The target was the toxin CptA from Legionella.

Target sequence: MLNLSNCMINLDKSAIYVRLASLIYSSVMVVLYYSAWPWFLKLPGFFLLLFLFLRIKATSIPGSCSLLVHTNSNWQLHDVHGQQKTYTKMRVVMSAGLFFLVEFSHEKQRKLVVIFSDQISKKDFRLLNVIGKVN

Starting binder sequence: SPPDELKEYRKQADEVIEELKKGPSPENMYKLIDIFLAVDKIEASPEDFEEQENLKQKIKNMFRAIFFGN

Computed backbone of the complex, before any changes:
Amino acid sequence: MLNLSNCMINLDKSAIYVRLASLIYSSVMVVLYYSAWPWFLKLPGFFLLLFLFLRIKATSIPGSCSLLVHTNSNWQLHDVHGQQKTYTKMRVVMSAGLFFLVEFSHEKQRKLVVIFSDQISKKDFRLLNVIGKVN
Amino acid sequence: SPPDELKEYRKQADEVIEELKKGPSPENMYKLIDIFLAVDKIEASPEDFEEQENLKQKIKNMFRAIFFGN
């Protein structure tokens, strides 16, 4: 895997992702609280929302992508379960300082990956910025 | 002085590019990133803009070859 790679980008857990998830789930809970639904639907709804948020917090990695490897002009995406998928093209769609939106494609298949700044090292942040400037 | 800095960075970039042409090297790739960013930050006078942009473009072309295959 690592023998002759041009670069390897580790994607760590993201506190930013968890904070955004907490804002979204808190907002949905407020909407549920003020809804006209009867209490026997609200209470299971609150518990379901809490359970789903805790699952997101436990992984803390958007899209479950934990490693990006570039070898011979191909991109390999490794998930947290050890599965990998290879893409031939990569494009930095958006760079917002706080995150990167990166598109991987192979023939007709496309995958968008969100990479927050706190998931990667400073050197890998600089790498993605340069790739975005190059196209 | 900016002209001397650009000459030194060009020398360093040329060495790193030649090593990258021999084979993949994450260390050399990150060196080239650091050189590119350092060249971009140089506050050169107008007479040095052409050399500064030429060096930046050379480094960009190497990154296009590495990551996009052209």

All structures and effects on binding described here were predicted by computation rather than measured.

Following Phe67Arg, the first candidate was predicted to bind the target far more weakly than the starting design, which served as the initial reference. In the binder's third helix, Phe67 had rested against His70, Trp75, Leu127 and Ile131 of the target. The arginine variant could not be placed on the target with confidence, so its contacts were unknown. A charged, flexible side chain was presumably a poor match for this aromatic and aliphatic surface, and Phe67 was kept.

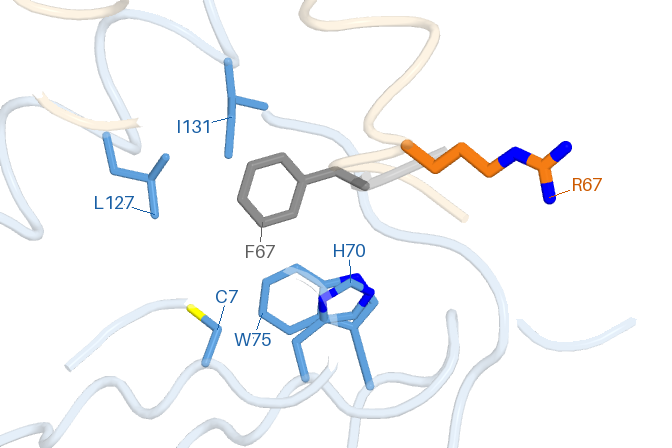
Phe67Arg, with the old side chain in gray, the new one in orange, and target residues Cys7, His70, Trp75, Leu127 and Ile131 in blue. Only one of the repeated predictions is pictured each time, with dashes for its possible hydrogen bonds; the discussion ignores those that don't recur across predictions.

According to the model, Gly69Pro probably enhanced recognition of the target. In the binder's C-terminal loop, glycine and proline alike only grazed target Ser73, but the neighbouring binder residue Phe68 gained contact with target Ile131. Because proline restricts the backbone, it may have helped by holding that aromatic ring against the target. This candidate became the reference.

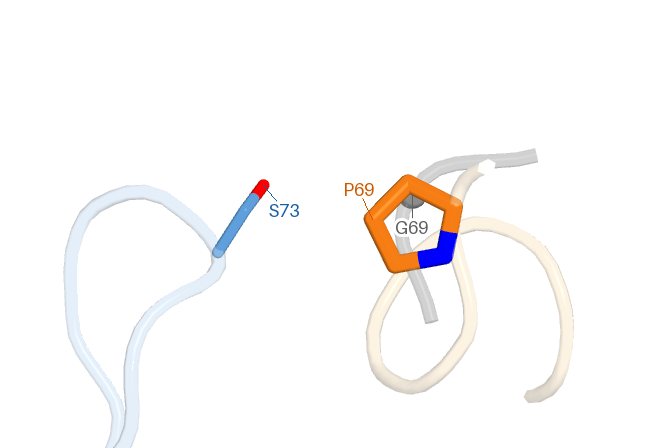
Gly69Pro in the binder, shown beside target Ser73.

With Ile33Ala added, the modelled complex appeared more stable than the reference. Ile33, in the second helix, had lain against target Arg126 and Leu127, whereas alanine met Leu127 and Val130. Elsewhere, binder Pro24 and Pro26 gained contact with target Ser5, and binder Tyr30 with target Asp124. Binder Met29 lost target Cys7 and Leu127, and binder Arg64 lost a hydrogen bond to the backbone of target Val134. The smaller side chain may have let the helix settle into a better overall fit. The substitution was carried forward, making Ile33Ala/Gly69Pro the reference.

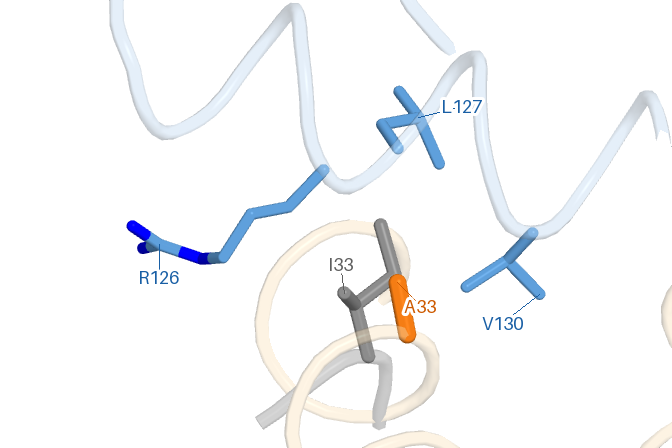
Ile33Ala with target residues Arg126, Leu127 and Val130.

After Pro26Ala, the binder was expected to hold the target about as strongly as before. Near the beginning of the second helix, the proline ring had touched Ser5 and Asn6 in a target loop. Alanine instead formed a hydrogen bond between its own backbone and that of target Ser5. One interaction plausibly compensated for the other, and the reference was unchanged.

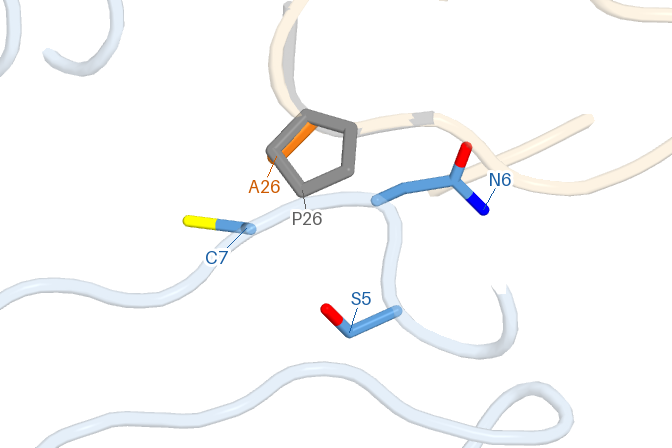
Pro26Ala alongside Ser5, Asn6 and Cys7 of the target.

The model indicated that Met29His probably impaired recognition of the target. Met29, in the second helix, had contacted target Asn6, and histidine preserved this contact while adding a hydrogen bond to the same residue's backbone. However, binder Pro26 parted from target Ser5 and Asn6, and binder Phe63 from target Ile131. Accommodating a rigid, polar ring in place of a pliable methionine may have cost more packing than the new bond repaid. Met29 was retained.

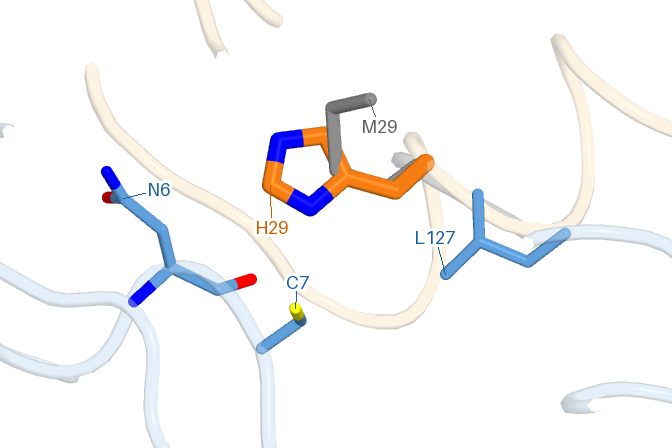
Met29His with Asn6, Cys7 and Leu127 of the target.

Carrying Tyr30Arg, the predicted complex appeared about as stable as the reference. The tyrosine, in the second helix, had lain across target Lys123, Asp124 and Leu127 and hydrogen-bonded to Asp124. Arginine stayed against Lys123, formed a salt bridge with Asp124 and hydrogen-bonded to the backbone of target Met8. Binder Pro24 and Pro26 lost target Asn6, although Pro26 reached target Asn3. The polar gains seemed to offset the lost packing, and the substitution was not adopted.

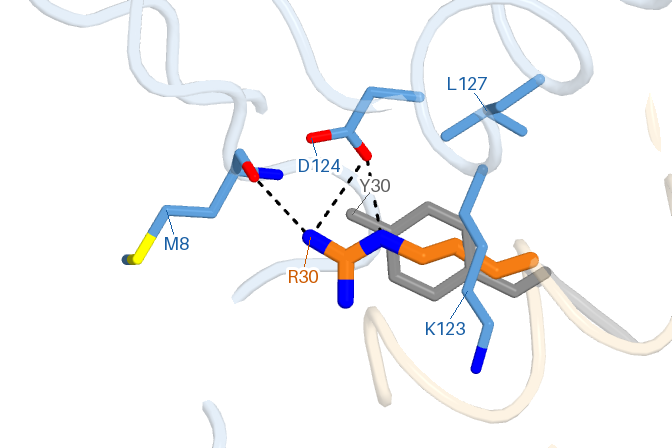
Tyr30Arg among target residues Met8, Lys123, Asp124 and Leu127.

Following Phe68Tyr, predicted binding was about as strong as before. From the binder's C-terminal loop, Phe68 had contacted target Met90, Ile131, Val134 and Asn135. Tyrosine kept all but Met90 and added a hydrogen bond to the backbone of Ile131, while binder Pro24 lost target Asn6. The ring common to both residues probably did most of the work, with no net benefit from the hydroxyl group. Phe68 remained in place.

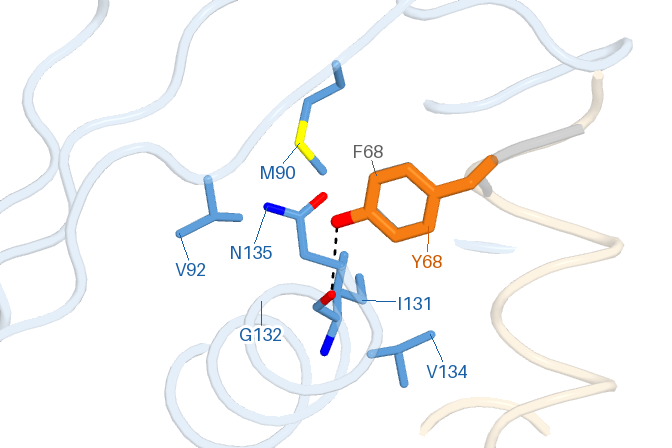
Phe68Tyr with nearby target residues, including Met90, Ile131, Val134 and Asn135.

Per the model, Arg64Ile probably left recognition of the target intact. Both side chains leaned on target Val134 from the third helix, and the only loss was between binder Pro24 and target Asn6. Valine offers a purely nonpolar side chain, so the hydrocarbon part of arginine was likely what mattered, and isoleucine could supply the equivalent. The reference stood.

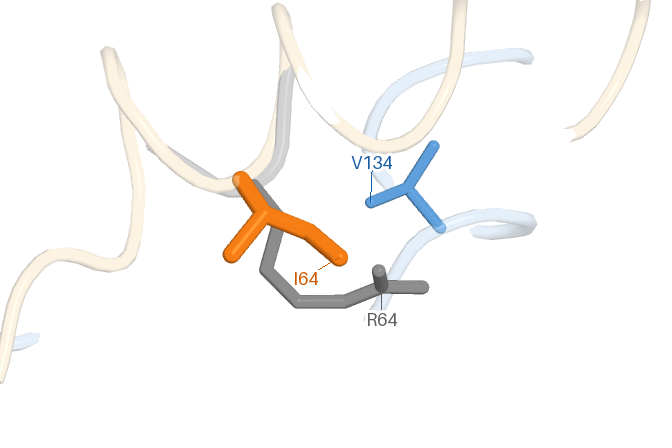
Arg64Ile next to target Val134.

With Ser45Glu, the computed complex seemed about as stable as the reference. This position lay in a binder loop, where neither serine nor glutamate made a persistent contact with the target. The added negative charge apparently had no partner to attract or repel, and the substitution was not carried forward.

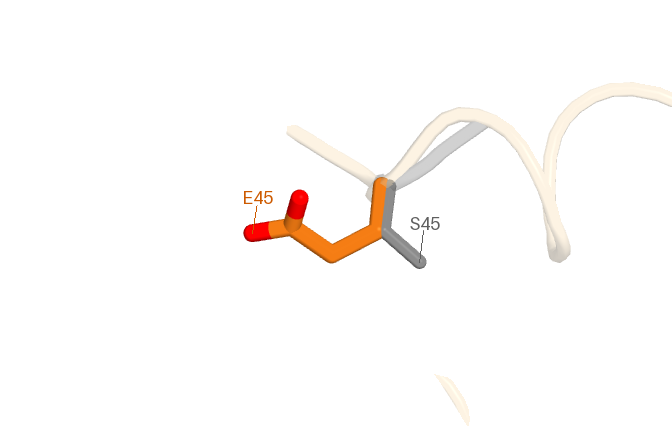
Ser45Glu, with no target residue near enough to be drawn.

After Phe36Leu, the candidate was predicted to bind with much the same strength. Phenylalanine in the second helix had rested on target Val130, and leucine did likewise. This suggested that a medium-sized hydrophobic side chain covered the valine adequately and that an aromatic ring was unnecessary. The reference kept Phe36.

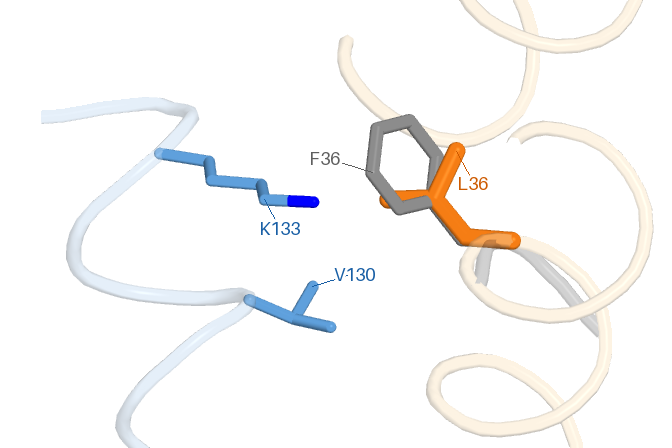
Phe36Leu with target residues Val130 and Lys133.

In the model, Phe67Thr probably impaired recognition severely. In the reference, Phe67 reached target Asn6, Cys7, His70, Trp75 and Ile131, of which threonine retained only Trp75. Binder Pro26, Lys60 and Phe63 also lost target Ser5, Val134 and Ile131, respectively. A new hydrogen bond from binder Arg64 to the target Val134 backbone and closer contact between binder Pro69 and target Ser73 did not compensate. Threonine was probably too short and polar to fill the site, and it was rejected.

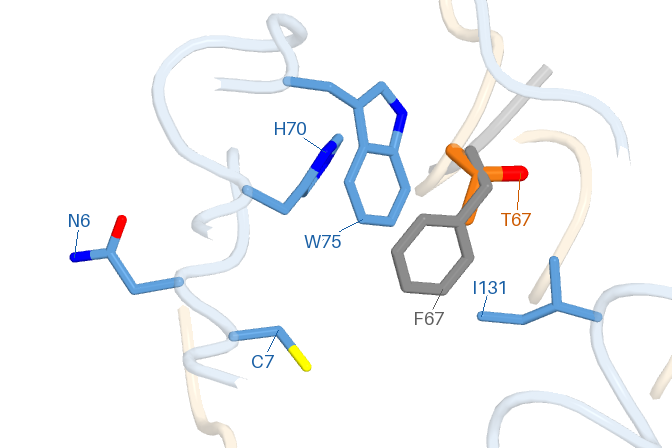
Phe67Thr with Asn6, Cys7, His70, Trp75 and Ile131 of the target.

Bearing Tyr30Ile, the modelled complex appeared roughly as stable as the reference. Isoleucine maintained the tyrosine's contacts with target Lys123 and Leu127 but gave up both the packing and the hydrogen bond with Asp124, while binder Pro24 lost target Asn6. Taken with the arginine variant, this implied that either nonpolar packing or charge pairing could serve at position 30. Tyr30 was kept.

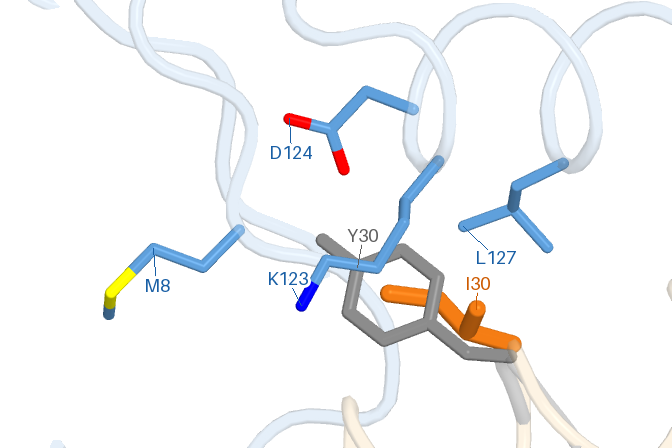
Tyr30Ile shown with target Met8, Lys123, Asp124 and Leu127.

Following Phe67Gln, the binder was expected to bind far more weakly. Glutamine merely brushed target Met90 and Ile131, abandoning the ring's contacts with Asn6, Cys7, His70 and Trp75. Binder Pro24, Pro26 and Met29 all lost target Asn6 as well, although binder Arg64 gained a hydrogen bond to the backbone of target Val134. A flexible amide seemed unable to replace the broad nonpolar ring, which may also have steadied the adjoining interface. The candidate was set aside.

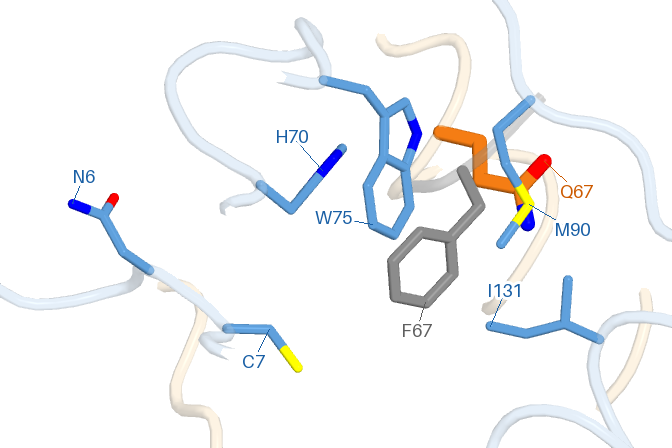
Phe67Gln with target residues Asn6, Cys7, His70, Trp75, Met90 and Ile131.

The model suggested that Phe67His greatly impaired recognition of the target. Histidine preserved the contacts with target His70, Trp75 and Ile131 but not those with Asn6 and Cys7. Binder Pro26, Met29 and Phe63 lost target Ser5, Asn6 and Ile131, respectively, while binder Arg64 again bonded to the target Val134 backbone. Aromatic character alone therefore appeared insufficient, probably because imidazole is smaller and more polar than a phenyl ring. The reference retained Phe67.

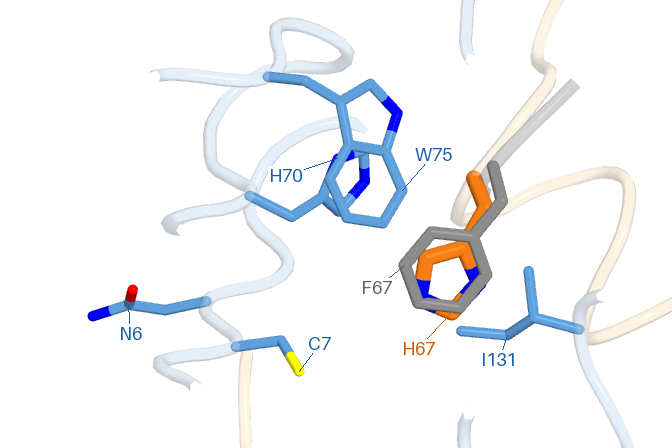
Phe67His among target Asn6, Cys7, His70, Trp75 and Ile131.

Carrying Leu37Asp, the predicted complex looked about as stable as the reference. Leu37, in the second helix, had touched target Arg126 and Val130, whereas aspartate touched only Arg126 and formed no salt bridge. Binder Ala33 lost target Val130 and binder Arg64 lost target Val134, but binder Met29 gained target Leu127 and binder Tyr30 hydrogen-bonded to the target Met8 backbone. These shifts may have balanced, with the nearby positive arginine making an acid tolerable. The substitution was not taken up.

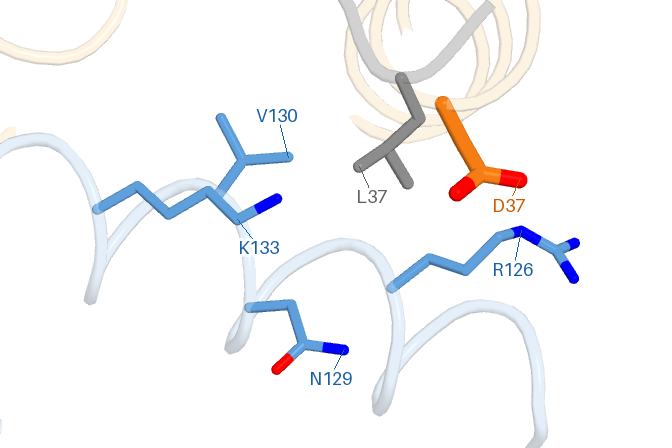
Leu37Asp with Arg126, Asn129, Val130 and Lys133 of the target.

After Arg64Leu, computed binding was about as strong as before. Leucine took over the arginine's contact with target Val134, and binder Pro24 lost target Asn6. The agreement with the isoleucine variant supported the inference that this position contributed nonpolar surface and did not depend on its charge. The reference was left unchanged.

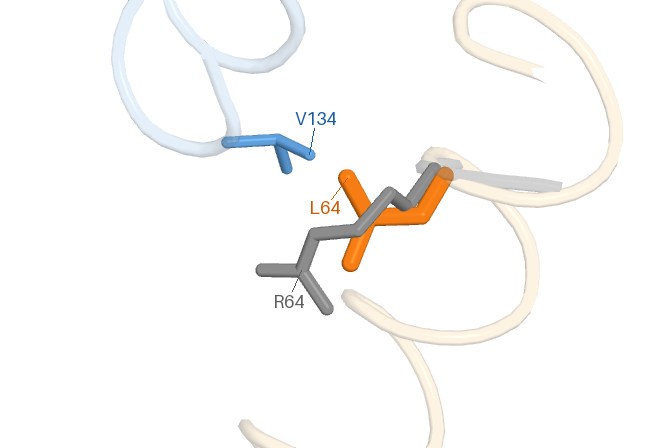
Arg64Leu beside Val134 of the target.

The best design in the series was Ile33Ala/Gly69Pro, which ranked far above the starting design in predicted binding and had a confidently modelled interface.

Final binder sequence: SPPDELKEYRKQADEVIEELKKGPSPENMYKLADIFLAVDKIEASPEDFEEQENLKQKIKNMFRAIFFPN

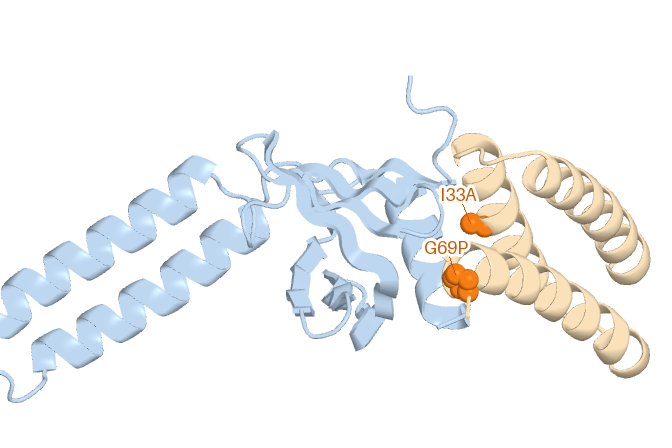
The whole final complex, with the target in pale blue, the binder in pale orange and the Ile33Ala/Gly69Pro side chains as orange spheres.

Taken together, the predictions favoured a binder anchored by a large, nonpolar ring at position 67, where phenylalanine spanned target Asn6, Cys7, His70, Trp75 and Ile131. Arginine, threonine, glutamine and histidine were all strongly disfavoured there, although other large hydrophobic residues were not examined. Around this anchor, binder Phe63 and Phe68 together covered the nonpolar face of the target helix formed by Leu127, Val130, Ile131 and Val134. Binder Asp34 and Asp40 formed salt bridges with target Arg126 and Lys133, respectively, but neither these acids nor Phe63 were tested by substitution.

The predictions also preferred a small alanine to isoleucine at binder position 33, facing target Leu127 and Val130, and a rigid proline to glycine at position 69. Beside target Asn6, they favoured methionine over histidine at position 29. Other binder positions were more permissive, accepting proline or alanine at 26, tyrosine, arginine or isoleucine at 30, phenylalanine or leucine at 36, leucine or aspartate at 37, arginine, isoleucine or leucine at 64, and phenylalanine or tyrosine at 68. Substitutions that added hydrogen bonds brought no predicted gain. What the predictions chiefly favoured was a close nonpolar fit, and what they most penalised was a polar or charged residue at the anchor.